# Designing a nanobody against a Dreissena polymorpha NTR domain-containing protein

The target is an NTR domain-containing protein from Dreissena polymorpha.

Target sequence: MNIANVLLALSAGFFWYGEACRCGIVEERDRYCRAEWAMIGNVVSSTVVGNERIYTVIVRLSLKGNTGYAPVQVYTPTEGSVCGVTLDVNKNYLLAGSYLEKRLHLGLCSIAREMTRKEVYIYSPPYC

Starting nanobody, numbered sequentially along the chain: EVQLVESGGGLVQPGGSLRLSCAASGRAVSDLFMGWFRQAPGQEREFVALIFVVQNYIDYSDSAKGRFTISRDNAKNTVYLQMNSLKPEDTGVYFCAARNPDGREGPYWGQGTQVTVSS

Here is the predicted structure of the unmutated complex.
Amino acid sequence: MNIANVLLALSAGFFWYGEACRCGIVEERDRYCRAEWAMIGNVVSSTVVGNERIYTVIVRLSLKGNTGYAPVQVYTPTEGSVCGVTLDVNKNYLLAGSYLEKRLHLGLCSIAREMTRKEVYIYSPPYC
Amino acid sequence: EVQLVESGGGLVQPGGSLRLSCAASGRAVSDLFMGWFRQAPGQEREFVALIFVVQNYIDYSDSAKGRFTISRDNAKNTVYLQMNSLKPEDTGVYFCAARNPDGREGPYWGQGTQVTVSS
Repeated sequence: MNIANVLLALSAGFFWYGEACRCGIVEERDRYCRAEWAMIGNVVSSTVVGNERIYTVIVRLSLKGNTGYAPVQVYTPTEGSVCGVTLDVNKNYLLAGSYLEKRLHLGLCSIAREMTRKEVYIYSPPYC
Repeated sequence: EVQLVESGGGLVQPGGSLRLSCAASGRAVSDLFMGWFRQAPGQEREFVALIFVVQNYIDYSDSAKGRFTISRDNAKNTVYLQMNSLKPEDTGVYFCAARNPDGREGPYWGQGTQVTVSS
């Protein structure tokens, strides 16, 4: 294999990574059903430690994965190439994600959708 | 299985007060995510106040904050909305609502009670 073929393969790989942060699962129901945990929560603070952003979230409704109702920490990468999630402080969100090292994690195919006070009350999670 | 009956609506002048009651049956109000919504003619039902027992969580709409107070009486299985400093824009049908904390059932709605704020 010549050098040109090797560079083309690497370029294709880089192009693929550039699209890696788009979840191929479009429907929120399917994203929710893949998630290991889900809640409706109010984001009260954020901090950065190393390459991670850590949100403190007040749990309003514990929908999946028995997150409890004590305040929790939700982790997401700060680097764009690792598909981190940005949340605004003092907002309510539908959050659904996975466990990573026993931590609540938001990343690829996670749900992070801002909710109005009405939506917090009336939202019904899908059955899976 | 959860039934909600509102009462306490009526006609009141601007600046006046009303206390709405929502009597629940079928489930204890201490186990429910309870709230008040209102609807003016030709408009969508809008959030007014909520109370969620598990976290002692209470929240109000911007228009209700400072004027309205949601509370409950577990012995009477009833949720209240104390409305003070009433304004014409508070006019509408007030609905009590309830849902389970896990979000699976509900919301359950009462029949509504009319509140009219007019000179």

Every structure and binding effect described here is computed, and none has been measured.

## V54M

Problem: Our reference, the best design so far, is the starting nanobody. Would the V54M mutant be predicted to outcompete it for the target?

Solution: Yes, plausibly it would. Neither valine nor methionine at this CDR2 position holds a steady target contact, so the effect may be indirect. Elsewhere, binder Gly35 gains a backbone hydrogen bond to target Tyr121, binder Gln55 bonds to target Arg60, and binder Arg99 packs against target Leu61. Binder Asp62 loses its salt bridge to target Arg117, and binder Arg104 leaves target Tyr127. This mutant becomes the reference.

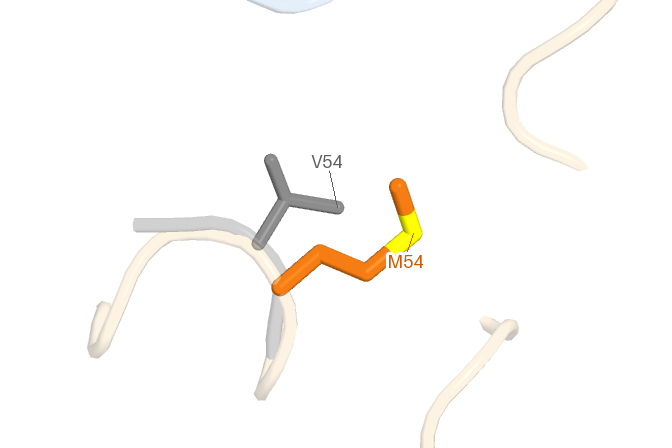
V54M, with the old binder overlaid on the new pose and no target residue near enough to draw; close-ups show old side chains in gray, new ones in orange and target residues in blue. Here and below, any dashes link polar atoms that lie close in one sampled model; the text goes by what most predictions agree on, which may be fewer bonds.

## F33N, M34P and Q55T

Problem: How is binding affected by F33N and M34P in CDR1, together with Q55T in CDR2?

Solution: Positively, in the prediction. Binder Phe33 lies against target Arg60 and Tyr121, whereas the smaller asparagine makes a backbone hydrogen bond to Tyr121. Binder Phe52 now packs against target Arg60 and Val120, perhaps using the freed space. Position 34 only grazes the target either way. Binder Thr55 gives up glutamine's hydrogen bonds to target Val59 and Arg60, and joins binder Met54 against target Tyr69. All three substitutions carry forward, sharing the credit.

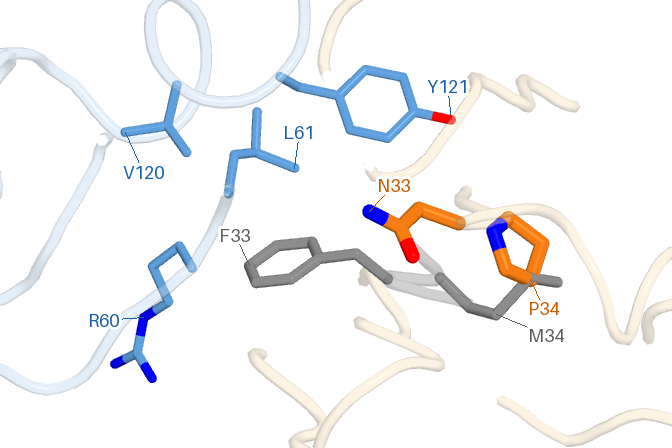
F33N and M34P beside target Arg60, Leu61, Val120 and Tyr121.

## M54V, T55Q, N100G and G106S

Problem: What would you expect if M54V, T55Q, N100G and G106S were applied and the binder tested against the target?

Solution: Expect weaker binding, likely. Binder Val54 scarcely reaches target Tyr69, and binder Gln55 leaves that ring for target Ile58 and the Val59 backbone. CDR3 positions 100 and 106 have little contact before or after. Losing the packing around the tyrosine may outweigh new CDR3 contacts with target Leu61, Ser62 and Tyr121. The reference stays.

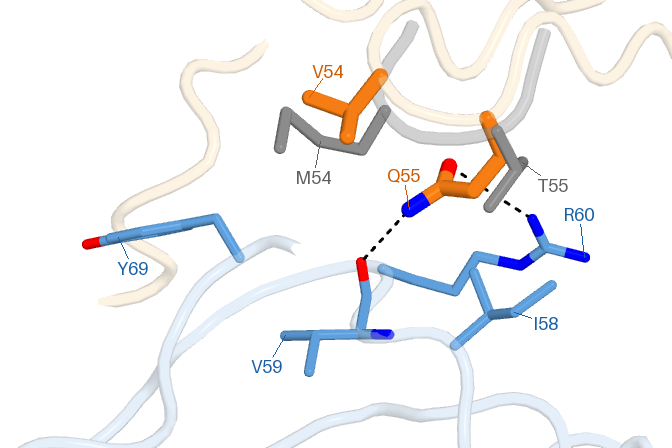
T55Q and M54V near target Ile58, Val59, Arg60 and Tyr69, with the old binder overlaid on the new pose.

## L50V, M54L, D59T and R99W

Problem: What is the expected binding outcome of L50V, M54L and D59T in CDR2, plus R99W in CDR3?

Solution: Probably greatly diminished binding, in a different pose. In the reference, binder Leu50 and Arg99 pack against target Tyr121, Arg99 also bonds to the target backbone, and binder Asp59 forms a salt bridge with target Arg117. In the mutant, binder Val50 and Trp99 sit by target Pro71, binder Thr59 meets target Thr56, and binder Leu54 has no steady partner. Removing both charged side chains may unseat the nanobody. The reference is kept.

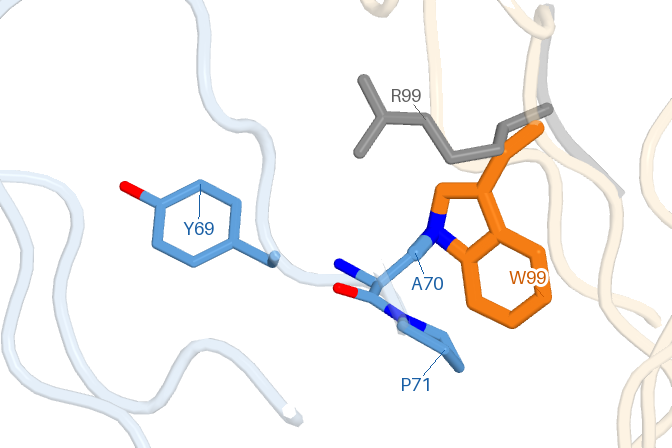
R99W near target Tyr69, Ala70 and Pro71, with the old binder overlaid on the new pose.

## N33Y, P34M, M54I and T55Q

Problem: In your opinion, do N33Y, P34M, M54I and T55Q push affinity up or down?

Solution: Down, by prediction. Binder Tyr33 rests against target Arg60 and Tyr121, as the original phenylalanine did, and binder Phe52 loses target Arg60 and Val120. This suggests that the two rings compete for one surface. Binder Met34 remains marginal and Ile54 loses touch with target Tyr69, while binder Gln55 trades packing for hydrogen bonds to target Val59, Arg60 and Tyr69. We keep the reference.

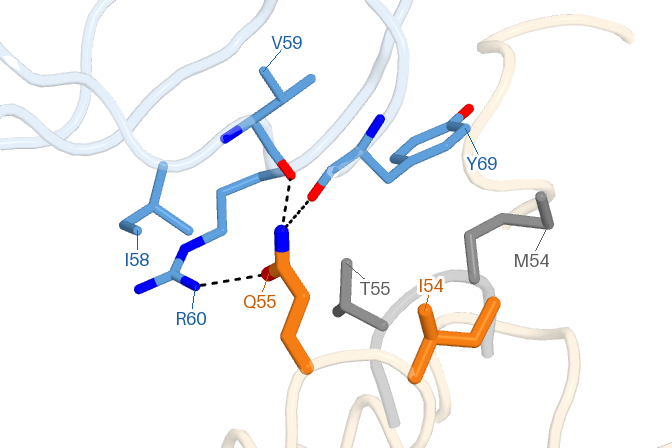
T55Q and M54I near target Ile58, Val59, Arg60 and Tyr69.

## D59S, D102S and G103S

Problem: Would a mutant with D59S, D102S and G103S be predicted to outcompete the reference?

Solution: No, plausibly it would lose by a wide margin. No reliable pose emerges. Binder Asp102 and Gly103 only brush the target in the reference, so suspicion falls on position 59, where a neutral serine cannot replace the salt bridge to target Arg117. The substitutions are dropped.

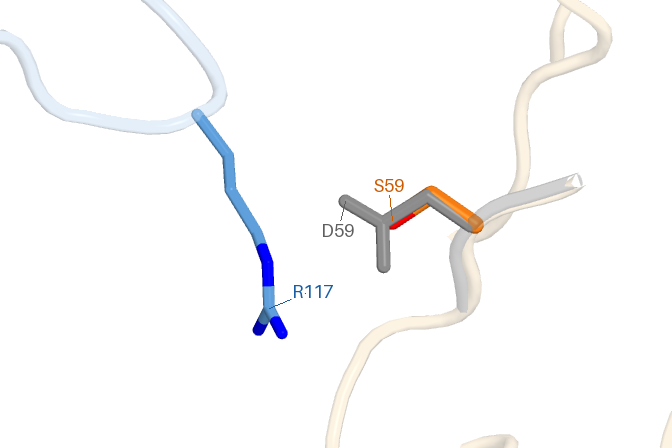
D59S beside target Arg117, with the mutant overlaid on the reference pose.

## N33R, Y57D and P101L

Problem: How is binding affected by N33R, Y57D and P101L?

Solution: Negatively, and the predicted loss is large. Binder Arg33 keeps the backbone bond to target Tyr121 and adds packing against target Leu61. Binder Asp57 swaps tyrosine's packing against target Arg60 for a salt bridge, and binder Leu101 loses proline's backbone bond to target Tyr69. These contacts do not readily explain so steep a fall, though an exposed ion pair may be a poor substitute for a ring lying along an arginine. The reference stands.

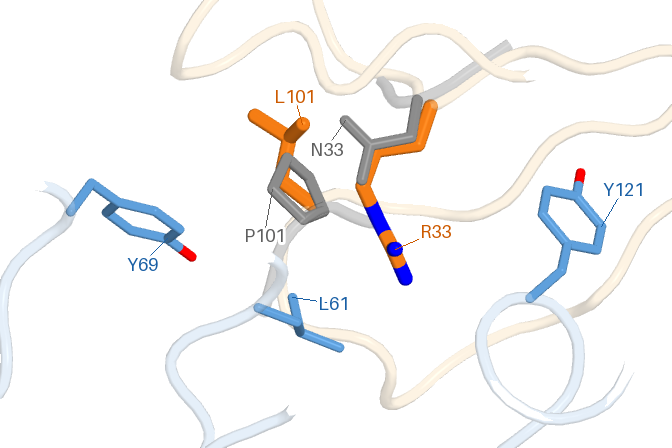
N33R and P101L near target Leu61, Tyr69 and Tyr121.

## N33D, G35L, F52L and G103L

Problem: What would you expect from applying N33D, G35L, F52L and G103L?

Solution: Expect much weaker binding, likely, with no dependable pose. Binder Gly35 lies beside target Tyr121, and binder Gly103 skims target Leu61, Leu63 and residues 123 to 125, so leucines might crowd either spot. The binder also loses the Phe52 ring against target Arg60 and Val120, and gains a charge at position 33. The causes cannot be separated, and nothing carries forward.

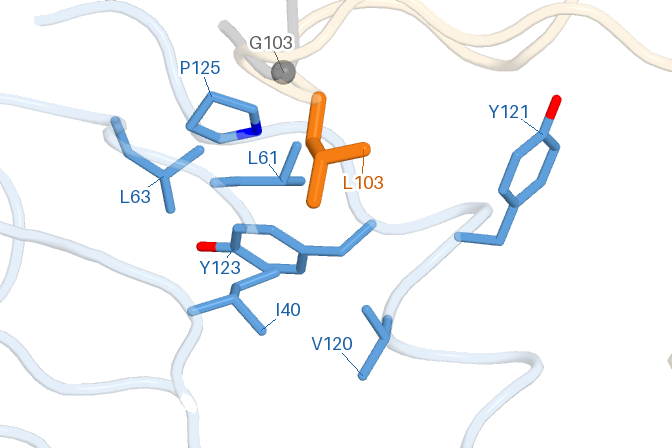
G103L among target Ile40, Leu61, Leu63, Val120, Tyr121, Tyr123 and Pro125, with the mutant overlaid on the reference pose.

## M54V, I58T, P101N and E105R

Problem: What is the expected binding outcome of M54V and I58T in CDR2, with P101N and E105R in CDR3?

Solution: Probably improved binding. With Thr55 beside it, binder Val54 packs against target Tyr69, so methionine is not required here. Binder Asn101 loses proline's backbone bond to that tyrosine, and positions 58 and 105 make no steady contact before or after. The gain may be indirect: binder Gly35 and Gly103 form backbone bonds to target Tyr121 and Ser124 respectively, and binder Phe47 packs against target Lys118. This is the new reference.

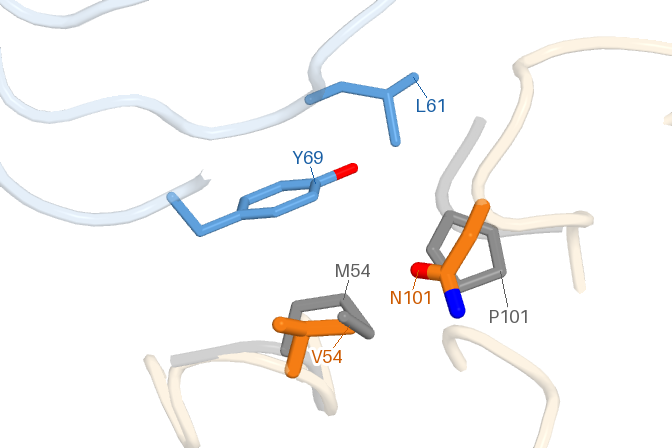
P101N and M54V near target Leu61 and Tyr69.

## R99W and D102Y

Problem: Would you say R99W and D102Y, both in CDR3, push affinity up or down?

Solution: Far down, the prediction says, and no credible pose remains. In the reference, binder Arg99 packs against target Tyr121 and hydrogen-bonds to the backbone of target Val120, Tyr121 and Tyr123. Tryptophan lacks arginine's flexible reach and its fan of donors. Binder Asp102 makes only glancing contact, so position 99 is the likelier cause. The reference is retained.

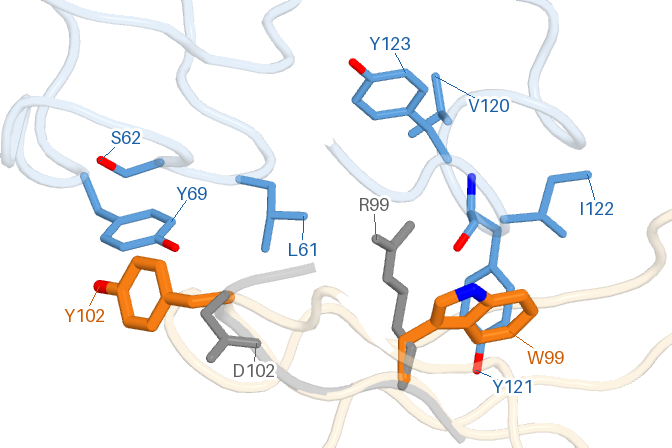
R99W and D102Y near target Leu61, Ser62, Tyr69 and Val120 to Tyr123, with the mutant overlaid on the reference pose.

## D59N

Problem: Would the D59N mutant be predicted to outcompete the reference?

Solution: No, plausibly it would lose heavily, and it finds no reliable pose. Asparagine nearly matches aspartate in shape but has no charge. Because this substitution comes alone, it strongly suggests that the salt bridge from binder Asp59 to target Arg117 anchors the complex. Asp59 stays.

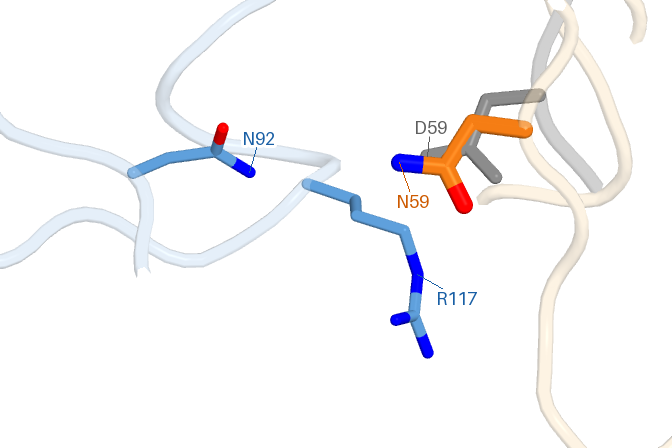
D59N with target Asn92 and Arg117.

## A98I, R99Q, R104K and P107S

Problem: How is binding affected by the CDR3 substitutions A98I, R99Q, R104K and P107S?

Solution: Very negatively in the model, which yields no trustworthy pose. All four original residues engage the target. Binder Ala98 and Arg99 bond to target Tyr121, binder Pro107 packs against target Tyr121 and Ile122, and binder Arg104 holds the backbone of target Pro125 and Pro126. The shorter, neutral glutamine may be unable to do Arg99's job, but it is not tested alone. The reference holds.

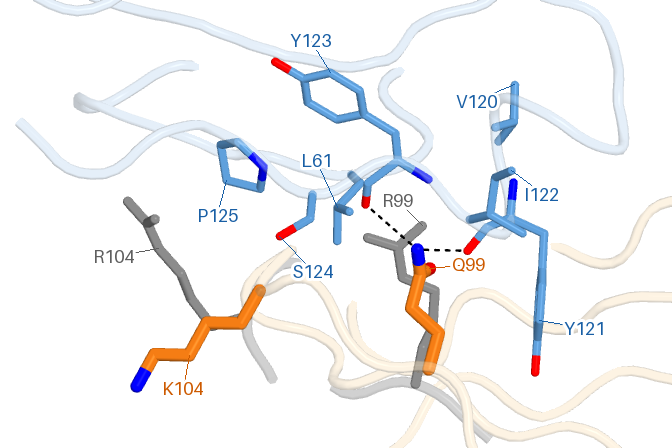
R99Q and R104K near target Leu61 and Val120 to Pro125.

## F52W, G103R and R104K

Problem: What would you expect if the binder received F52W, G103R and R104K?

Solution: Expect roughly unchanged binding. Binder Trp52 keeps phenylalanine's packing against target Arg60, Val120 and Tyr121, and adds Leu61. Binder Arg103 trades glycine's bond to target Ser124 for contacts with target Ser62 and Leu63, so this position can accept a long side chain. Binder Lys104 loses arginine's hydrogen bonds and only grazes target Pro125. Gains and losses may cancel, and the reference stays.

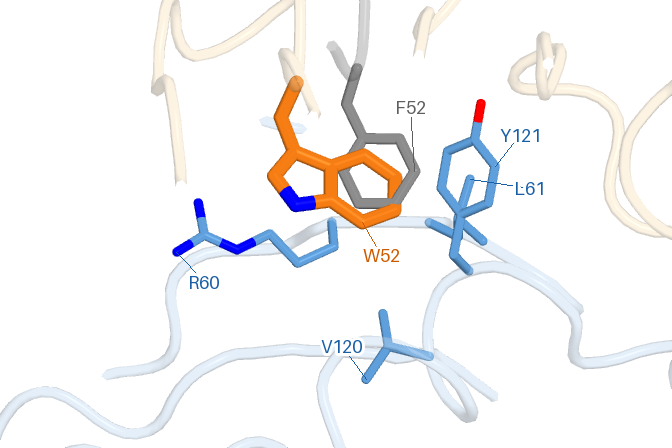
F52W against target Arg60, Leu61, Val120 and Tyr121.

## P34R

Problem: What is the expected binding outcome of P34R in CDR1?

Solution: Probably diminished binding. Proline and arginine alike make only faint contact with target Tyr121, so direct contacts explain little. Binder Pro107 does lose its packing against target Ile122, hinting that the rigid Pro34 helps position its surroundings. Pro34 is kept.

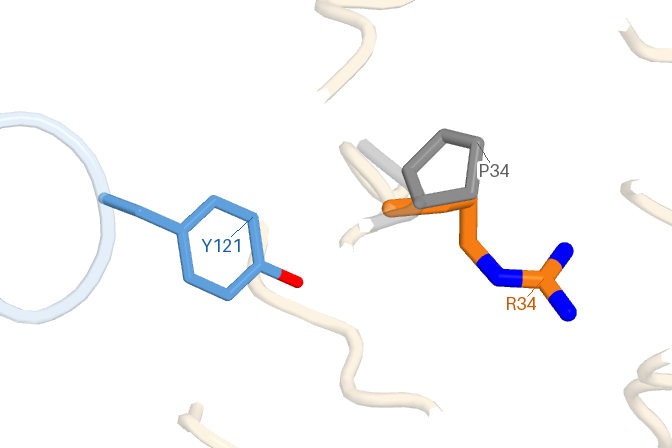
P34R beside target Tyr121.

## D59N and R99Y

Problem: What is your view: do D59N and R99Y push affinity up or down?

Solution: Sharply down, as modelled, with no convincing pose. D59N alone already does this, presumably by removing the salt bridge to target Arg117. Tyrosine at binder position 99 offers no rescue, but we cannot judge its own cost. The reference is unchanged.

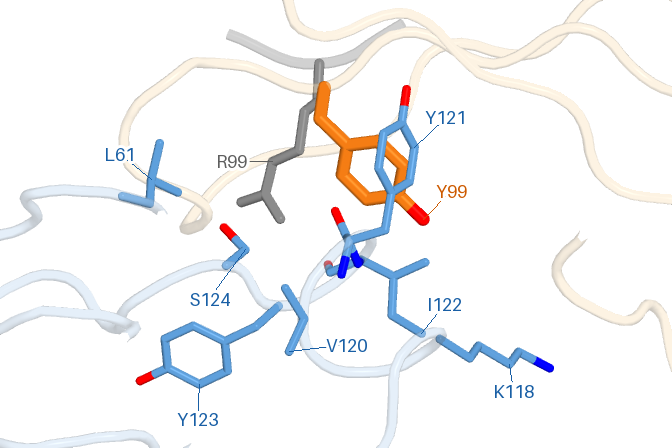
R99Y near target Leu61, Lys118 and Val120 to Ser124, with the mutant overlaid on the reference pose.

## A28S and N100Y

Problem: Would a mutant with A28S in CDR1 and N100Y in CDR3 be predicted to outcompete the reference?

Solution: Yes, plausibly it would, although the contacts do not say why. Binder position 28 has no steady partner either way, binder Tyr100 loses asparagine's faint touch on target Leu61, and binder Gly103 loses its bond to target Ser124. An effect on loop shape is possible. This mutant becomes the reference.

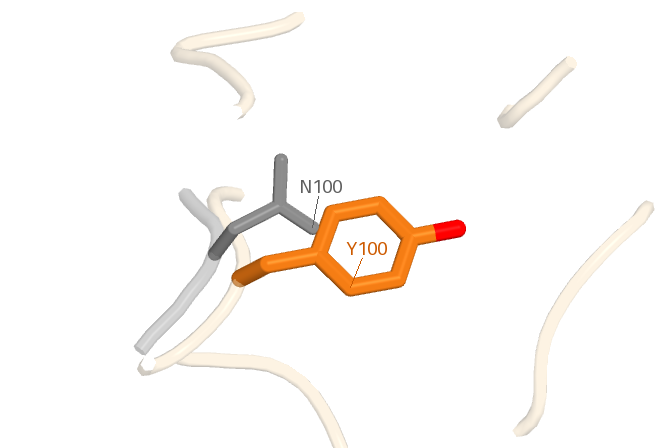
N100Y, with no target residue near enough to draw.

## D59E

Problem: How is binding affected by D59E?

Solution: Negatively, with a large predicted loss. Binder Glu59 keeps both the packing and the salt bridge with target Arg117, while binder Phe52 loses contact with target Tyr121. The extra methylene may shift how the nanobody sits, suggesting that length matters here as well as charge. Asp59 remains.

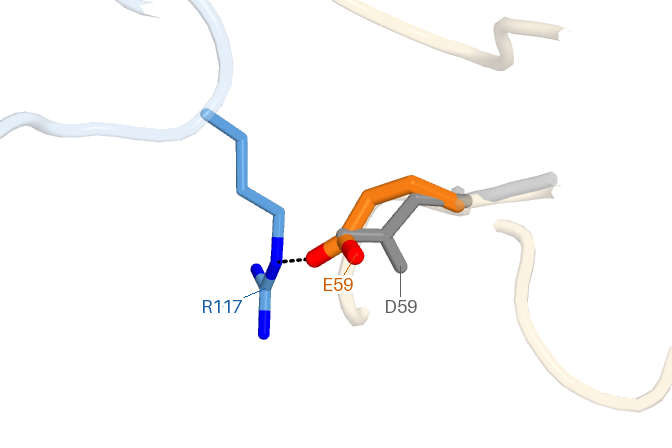
D59E beside target Arg117.

## What this target wants from a binder

The best design overall is the reference established by A28S and N100Y, which also carries F33N, M34P, Q55T, I58T, P101N and E105R. It is predicted to bind far better than the starting nanobody, with moderate confidence in the modelled interface.

Final sequence: EVQLVESGGGLVQPGGSLRLSCAASGRSVSDLNPGWFRQAPGQEREFVALIFVVTNYTDYSDSAKGRFTISRDNAKNTVYLQMNSLKPEDTGVYFCAARYNDGRRGPYWGQGTQVTVSS

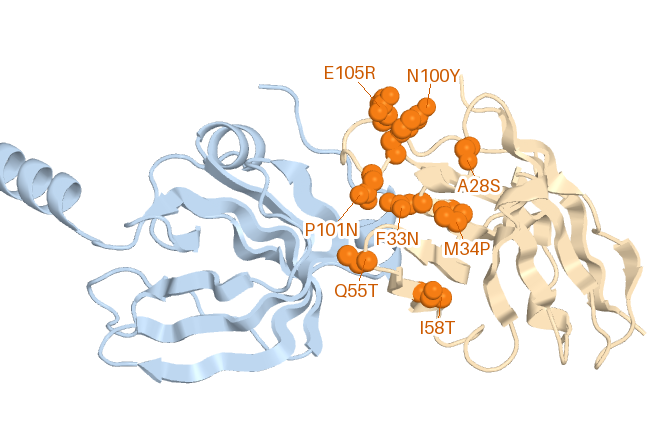
The final complex, with the target in pale blue, the binder in pale orange and side chains that differ from the start as orange spheres.

The predictions favor a binder that surrounds target Tyr121. Binder Phe37, Leu50, Phe52, Ala97 and Pro107 supply nonpolar packing, while the backbones of binder residues 33, 35, 97 and 98 supply hydrogen bonds. Binder Arg99 lies against the tyrosine and bonds to the target backbone. Every mutant lacking it fares far worse, though always with other substitutions present.

The clearest preference is for aspartate at binder position 59, facing target Arg117, which binder Phe47, Tyr60 and Asp62 also engage. Both removing its charge and lengthening its side chain bring large predicted losses.

With less certainty, the predictions favor aromatic rings at binder positions 52 and 57 against target Arg60, and Thr55 with valine or methionine at 54 against target Tyr69. In CDR1 they favor a compact Asn33, proline at 34 and glycine at 35. They argue against a ring at 33 that could displace binder Phe52, and against assuming that an added hydrogen bond or salt bridge will repay the packing it replaces.